The target is a leucine-rich repeat protein from Flavobacterium psychrophilum, possibly a single domain of it. The binder is a 125-residue nanobody, numbered sequentially along its chain rather than by an antibody scheme.

Target sequence: MTSIGFSAFKSCTSLTSVTIPNSVTAIGEFAFGECTNLNLVNCYITTPLIIDGSVFLDVRISKARLNVPVGAEIAYEAARVWNRFKTISGSLLSNHSITL

Starting nanobody: EVQLVESGGGLVQPGGSLRLSCAASGVTSSSNAMGWFRQAPGKGREFVATHLIFGGRGRTNYADSVKGRFTISRDNAGNSVYLQMNSLRAEDTAVYYCLFVEYDGGYAGNFKKYWGQGTQVTVSS

The predicted pose of the binder on its target:
Amino acid sequence: MTSIGFSAFKSCTSLTSVTIPNSVTAIGEFAFGECTNLNLVNCYITTPLIIDGSVFLDVRISKARLNVPVGAEIAYEAARVWNRFKTISGSLLSNHSITL
Amino acid sequence: EVQLVESGGGLVQPGGSLRLSCAASGVTSSSNAMGWFRQAPGKGREFVATHLIFGGRGRTNYADSVKGRFTISRDNAGNSVYLQMNSLRAEDTAVYYCLFVEYDGGYAGNFKKYWGQGTQVTVSS
Repeated sequence: MTSIGFSAFKSCTSLTSVTIPNSVTAIGEFAFGECTNLNLVNCYITTPLIIDGSVFLDVRISKARLNVPVGAEIAYEAARVWNRFKTISGSLLSNHSITL
Repeated sequence: EVQLVESGGGLVQPGGSLRLSCAASGVTSSSNAMGWFRQAPGKGREFVATHLIFGGRGRTNYADSVKGRFTISRDNAGNSVYLQMNSLRAEDTAVYYCLFVEYDGGYAGNFKKYWGQGTQVTVSS
């Protein structure tokens, strides 16, 4: 998956968590709009994507957790929209970094 | 280069305690994170806890599975990290790896990760 399209998961009220793989290069407007029960985002992208404020429209991200790759948390704290999450934790390992 | 020396692993009964230590040498930046990940047999390496210092400010994060039982801390010199593990359970059995993240030049986008060799923690009756 290389992009998450416009309104791709809009109004997915059963979605409590989402994982964004490191292959994603763009997230469309309203992609997770009205995901009112979303409280955990695992984002494997080391450099924060520039995203529109509508991506999480009506998601209470100020009460949600954002997990990012180890070392990336300071960049996400500086990134608009992403920095509205209640917590930002550098807790993820790249799913391709298990190689020796 | 940063080098990490872990210690404090061992065999303990359920409900017991252990304290892990990790000393970093070769550190050149005051902005860094230290912490612990663990790997149980047949599983991927998973987050346990971190202590981040950036711009003179510190904070901690814990995995949900260890909150209230584990405490991460640093010594006053700042180049050693500790993990106090209380109320240990069989599911805490894993190799525990020390993590060091160094932020070059104080920029958040410039960082290097270093891992220790791991120390075994076994919780068994």

The site on the target centres on the loop residues Val70 and Gly71 and the helix that follows, with Glu73, Ile74, Ala75 and Glu77. It also takes in strand residues Arg65, Ser89 and Gly90, and loop residues Thr47, Pro48 and Ser91 to Ser94.

All structures and binding effects described here are computed predictions, not experimental results. Each mutant is built on the running best and compared with it, beginning with the starting nanobody.

## Mutant 1: R59M and Y103N

R59M in CDR2 with Y103N in CDR3 is predicted to be severely damaging. In the starting nanobody, Arg59 forms a salt bridge with target Glu77, while Tyr103 hydrogen-bonds to the backbone of target Gly71 and lies against Gly71 and Ile74. Methionine has no charge and asparagine no ring, and the mutant cannot be placed reliably on the target. Either loss could be responsible.

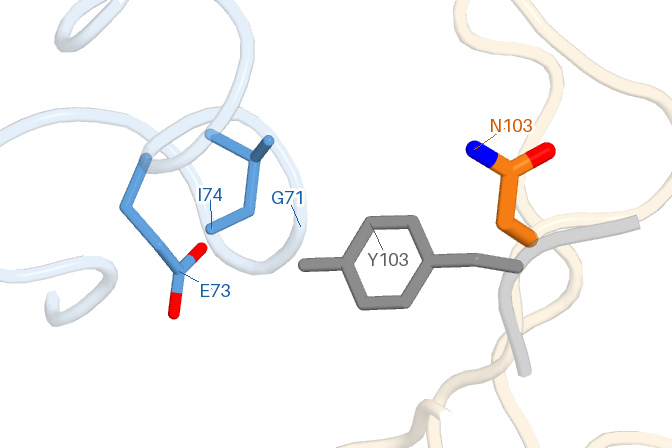
Y103N overlaid on the earlier pose near target Gly71, Glu73 and Ile74, with the old side chain gray, the new one orange and target residues blue. Dashes in these pictures mark polar contacts in a single prediction; a bond that most other predictions lack is treated as absent in the text.

## Mutant 2: Y107N and G109L

The CDR3 substitutions Y107N and G109L are predicted to boost binding. Position 107 has no lasting target contact either way, but Leu109 reaches target Ala75, which glycine did not. Binder Leu52 gains target Glu73 and binder Phe111 gains target Ala72, while binder Phe37 leaves target Val70 and Ser91. Extra nonpolar contact with the helix may explain the gain, though neither substitution is tested alone. Both enter the running best.

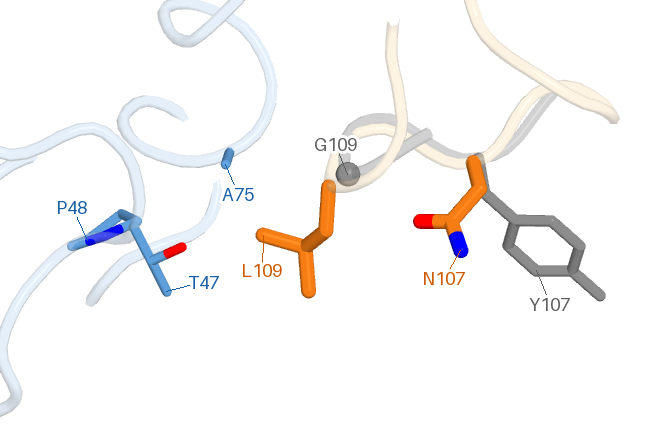
G109L and Y107N with target Thr47, Pro48 and Ala75.

## Mutant 3: K113E

K113E in CDR3 is predicted to be helpful. Lys113 rests against target Val70, whereas glutamate only grazes target Ser94. Binder Phe37 and Thr50 now meet Val70, and binder Asn61 trades its contact with target Ser89 for a hydrogen bond to the Gly90 backbone, though binder Arg45 loses target Leu93. Moving a positive charge away from the nonpolar valine may let the nanobody seat better. Glu113 is carried forward.

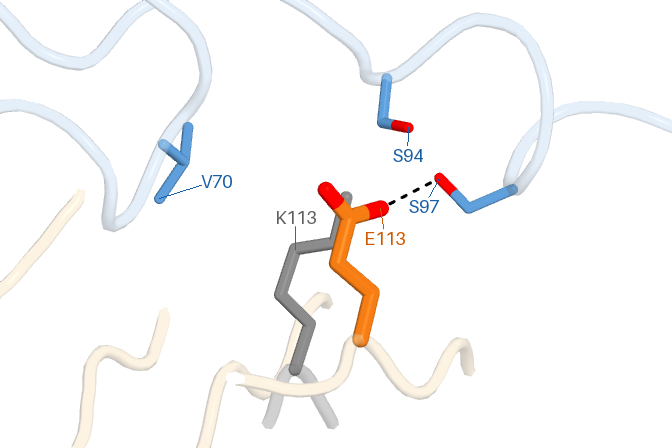
K113E with target Val70, Ser94 and Ser97.

## Mutant 4: F54R and R59G

Combining F54R and R59G in CDR2 is predicted to diminish binding sharply. Arg54 keeps the phenylalanine's contact with target Ile74 and takes over the salt bridge to target Glu77, leaving Gly59 without a steady partner. Binder Asn61 loses its bond to target Gly90, and a few new contacts elsewhere do not compensate. A salt bridge to Glu77 is evidently not enough: its geometry, or the aromatic ring beside Ile74, may matter too.

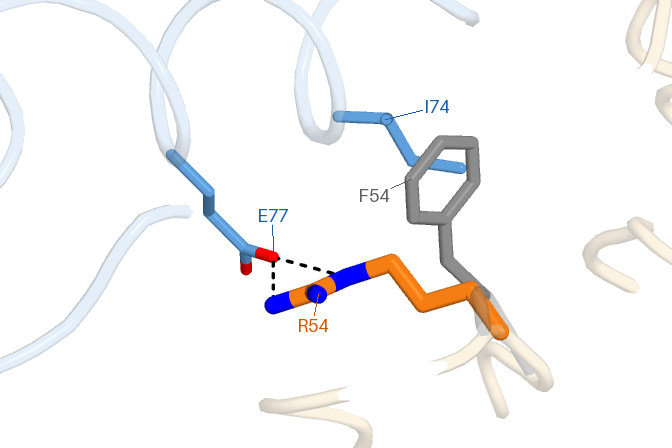
F54R with target Ile74 and Glu77, the old binder overlaid on the new pose.

## Mutant 5: E113L

E113L is inferior by the score. Leucine swaps the glutamate's faint contact with target Ser94 for one with Val70, as the original lysine had. Binder Arg45 regains target Leu93, but binder Thr50 loses Val70 and binder Asn61 loses its bond to target Gly90. This suggests that Val70 is better covered from other positions, even when position 113 offers a hydrophobic side chain.

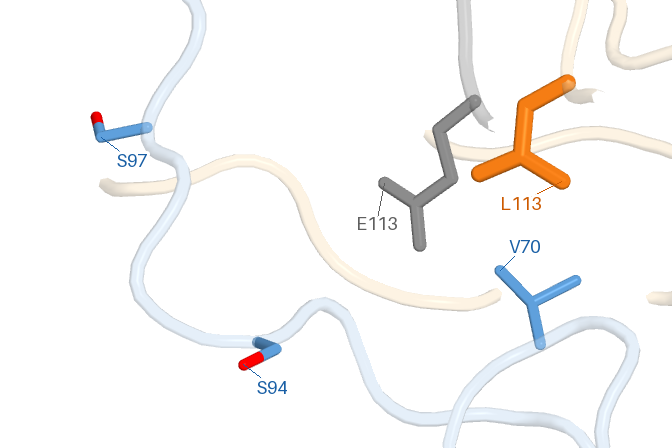
E113L with target Val70, Ser94 and Ser97.

## Mutant 6: A33P and F111M

A33P in CDR1 with F111M in CDR3 is predicted to be very harmful. Proline firms up the alanine's marginal contact with target Val70. Methionine, however, keeps only Thr46 of the phenylalanine's target partners, giving up Gly71 and Ala72. Binder Ala108 and Leu109 come off the target helix, and several hydrogen bonds rearrange. A flexible chain may support CDR3 less well than a flat ring, although the proline could also be at fault.

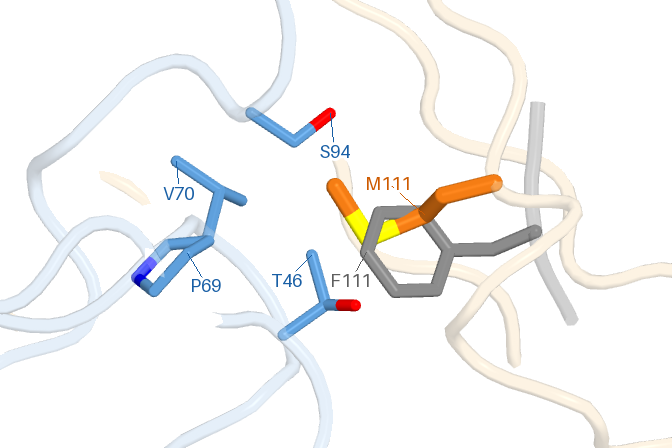
F111M with target Thr46, Pro69, Val70 and Ser94, the old binder overlaid on the new pose.

## Mutant 7: V101G and A108P

V101G and A108P, both in CDR3, are predicted to be advantageous. Glycine gives up the valine's weak contacts with target Val70 and Gly71, and proline sits against target Ile74 as alanine did. Binder Phe111 shifts from target Ala72 to Val70, binder Arg45 recovers target Leu93, and binder Leu109 leaves target Ala75. Proline may stiffen the loop while glycine makes room, but their contributions are not separated. Both join the running best, in which binder Glu113 hydrogen-bonds to target Ser94.

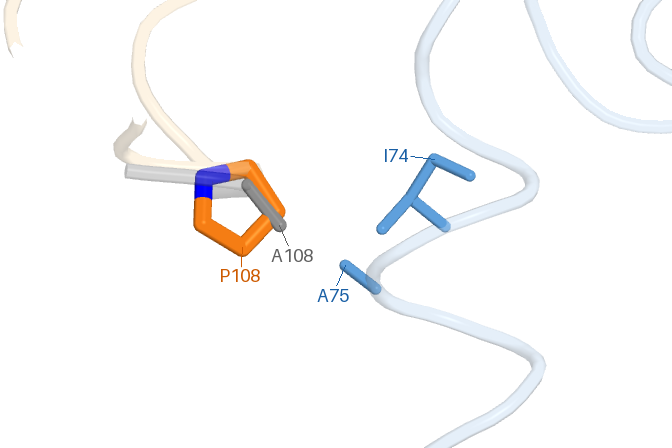
A108P with target Ile74 and Ala75.

## Mutant 8: Y103F and F111I

Together, Y103F and F111I in CDR3 are far inferior by the score. Phe103 still lies against target Gly71 but lacks the hydroxyl for a hydrogen bond to its backbone. Ile111 touches target Gly71 and Ala72, abandoning Val70. Binder Asn61 moves from target Gly90 to Glu73 and Ser89, and binder Arg45 loses target Leu93. The missing hydroxyl and the missing ring are both plausible causes.

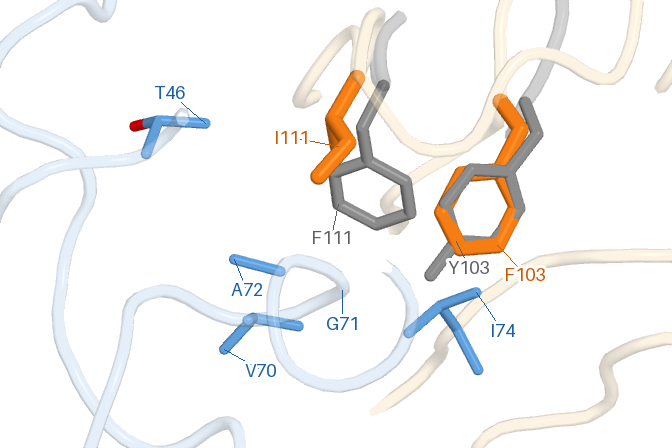
F111I and Y103F with target Thr46, Val70, Gly71, Ala72 and Ile74.

## Mutant 9: F54L and P108I

F54L in CDR2 with P108I in CDR3 is predicted to diminish binding greatly. Both positions keep their contact with target Ile74, and Ile108 adds Ala75. The only loss is the bond from binder Asn61 to target Gly90, so the contacts explain little of so large a drop. Side-chain shape or loop rigidity may count for more than hydrophobicity alone.

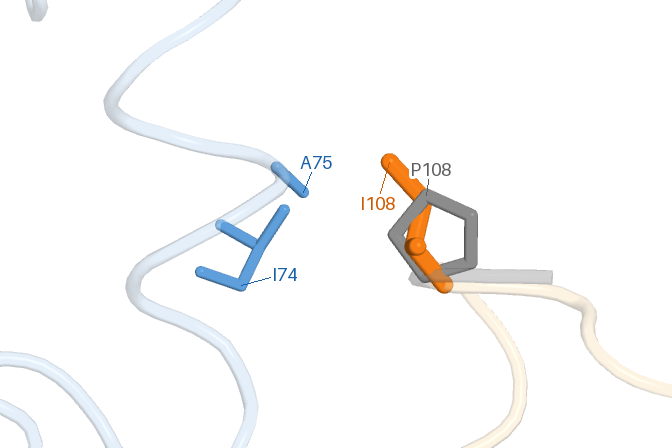
P108I with target Ile74 and Ala75.

## Mutant 10: A33V and E113H

The pairing of A33V in CDR1 and E113H in CDR3 is predicted to be harmful. Valine, like alanine, only brushes target Val70. Histidine loses the glutamate's hydrogen bond to target Ser94 and finds no stable replacement. Binder Phe37 and Thr50 also withdraw from Val70, and Phe37 from target Leu92, suggesting a looser fit.

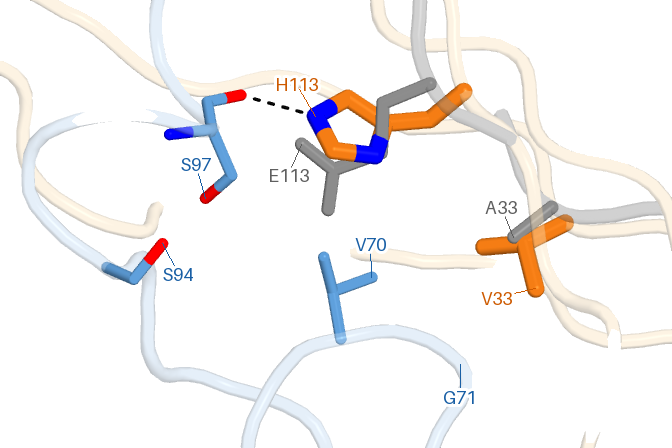
E113H and A33V with target Val70, Gly71, Ser94 and Ser97.

## Mutant 11: R59H and Y103L

R59H in CDR2 with Y103L in CDR3 is predicted to be highly damaging. Histidine is shorter than arginine and mostly neutral, a poor partner for target Glu77, and leucine's side chain cannot hydrogen-bond to target Gly71. As in mutant 1, changing both positions leaves no dependable model of the complex, and the blame cannot be divided.

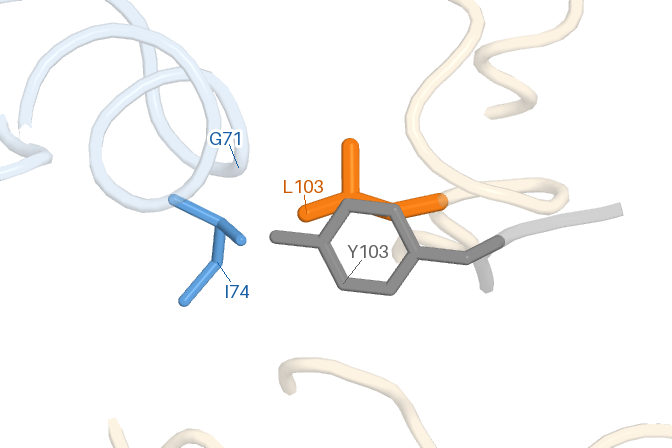
Y103L overlaid on the earlier pose near target Gly71 and Ile74.

## Mutant 12: E113H

On its own, E113H is predicted to diminish binding. The hydrogen bond to target Ser94 disappears, and binder Phe37, Asn61 and Leu99 lose target Leu92, Gly90 and Val70, respectively. Histidine could therefore account for mutant 10 without A33V. Glutamate's carboxylate seems better suited to engaging the serine.

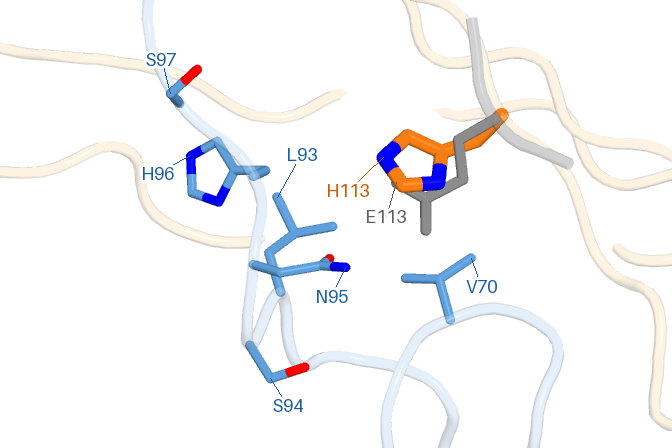
E113H with target Val70 and Leu93 to Ser97.

## Mutant 13: Y103R

Y103R in CDR3 is predicted to be extremely harmful. Tyrosine both covers target Gly71 and bonds to its backbone, and with arginine the binding mode becomes uncertain. Glycine leaves the backbone exposed, which probably suits a flat ring with a well-placed hydroxyl better than a flexible, charged chain. Here, losing Tyr103 is costly even with binder Arg59 intact.

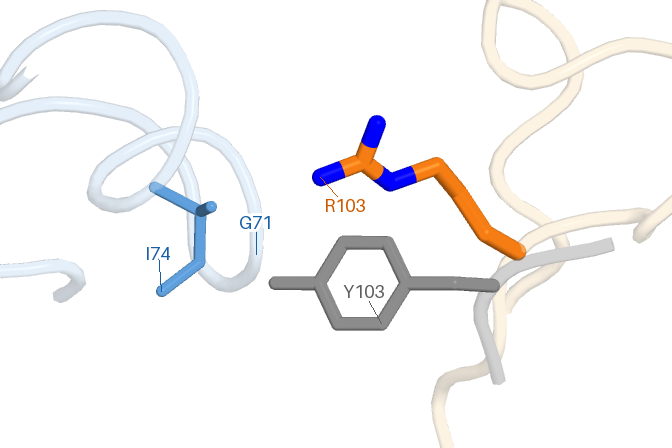
Y103R overlaid on the earlier pose near target Gly71 and Ile74.

## Mutant 14: P108A and E113A

The CDR3 pair P108A and E113A is inferior by the score. Ala108 still touches target Ile74, but Ala113 cannot maintain the bond to target Ser94. Binder Phe37, Thr50 and Asn61 lose target Leu92, Val70 and Gly90, respectively. These losses resemble those of other replacements for Glu113, so the proline's own value remains unclear.

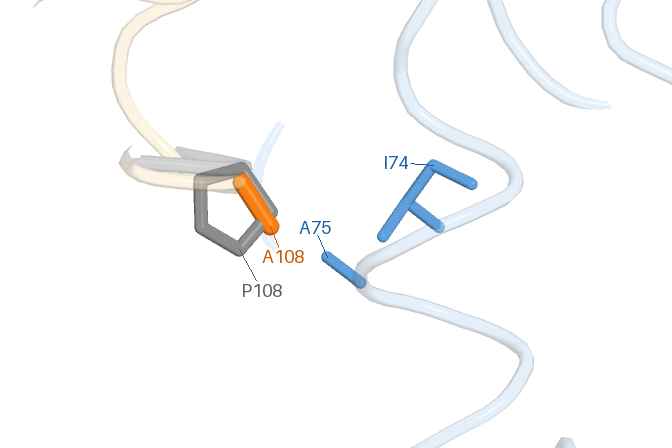
P108A with target Ile74 and Ala75.

## Mutant 15: L52F

L52F in CDR2 is predicted to be strongly damaging. Phenylalanine touches target Glu73 and Ile74 just as leucine does, but contacts change elsewhere. Binder Thr50 loses target Val70, binder Glu113 loses its bond to target Ser94, and binder Asn61 switches its bond from target Gly90 to Ser89. The bulkier ring may nudge the nanobody out of position.

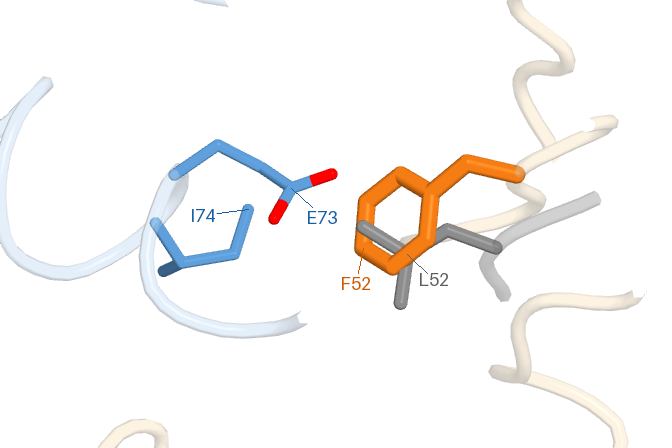
L52F with target Glu73 and Ile74.

## Mutant 16: F111D

F111D in CDR3 is predicted to diminish binding drastically. Phe111 covers target Val70 and Gly71, and with aspartate no trustworthy placement emerges. Burying a small, charged group against this largely nonpolar patch is probably costly. Along with the methionine and isoleucine mutants, this points to a preference for the aromatic ring.

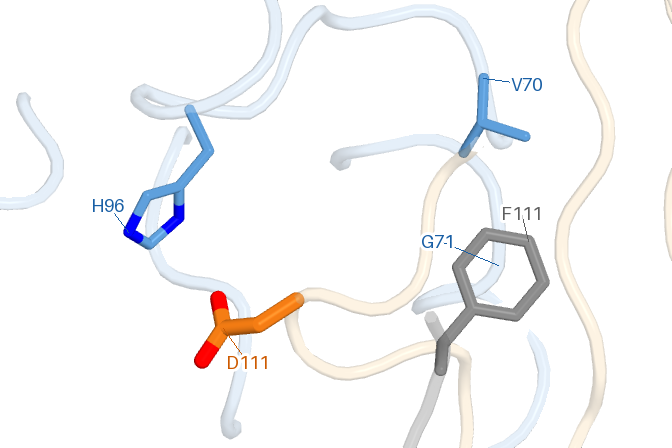
F111D overlaid on the earlier pose near target Val70, Gly71 and His96.

## The best design

The best design overall is mutant 7, carrying V101G, Y107N, A108P, G109L and K113E. It is predicted to bind far better than the starting nanobody, and its interface is modelled with confidence.

Final nanobody: EVQLVESGGGLVQPGGSLRLSCAASGVTSSSNAMGWFRQAPGKGREFVATHLIFGGRGRTNYADSVKGRFTISRDNAGNSVYLQMNSLRAEDTAVYYCLFGEYDGGNPLNFKEYWGQGTQVTVSS

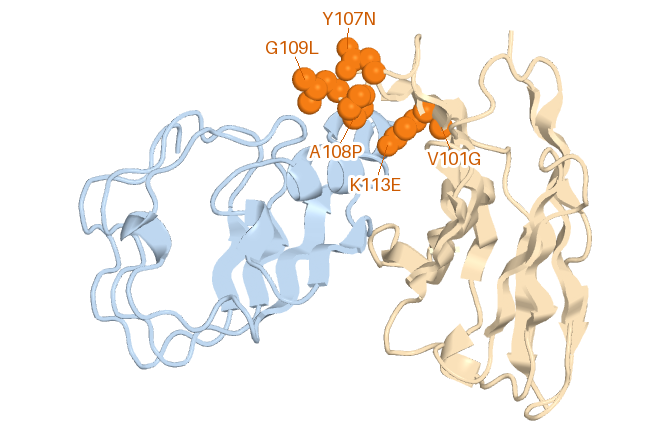
The whole final complex, with the target pale blue, the binder pale orange and side chains that differ from the start as orange spheres.

## What the target wants

The predictions favor nonpolar cover of target Val70, Gly71 and Ile74. Binder Phe37, Thr50, Leu99 and Phe111 surround Val70, with Phe111 and Tyr103 over Gly71. Binder Leu52, Phe54 and Pro108 meet Ile74. On the nanobody framework, Phe37, Arg45 and Trp115 cover target Leu93, and Phe47 meets target Ser91.

They also favor specific polar pairings: binder Tyr103 with the target Gly71 backbone, binder Glu113 with target Ser94, and binder Asn61 with the target Gly90 backbone. Salt bridges join binder Arg59 to target Glu77 and binder Asp64 to target Arg65.

Single substitutions argue most directly for tyrosine at binder position 103, phenylalanine at 111, leucine at 52 and glutamate at 113. Support for Phe54, Arg59 and Pro108 comes only from paired substitutions. The predictions advise against charge at 103 or 111, extra bulk at 52, and lysine, leucine or histidine at 113. An added contact is no sure gain if the surrounding ones shift to accommodate it.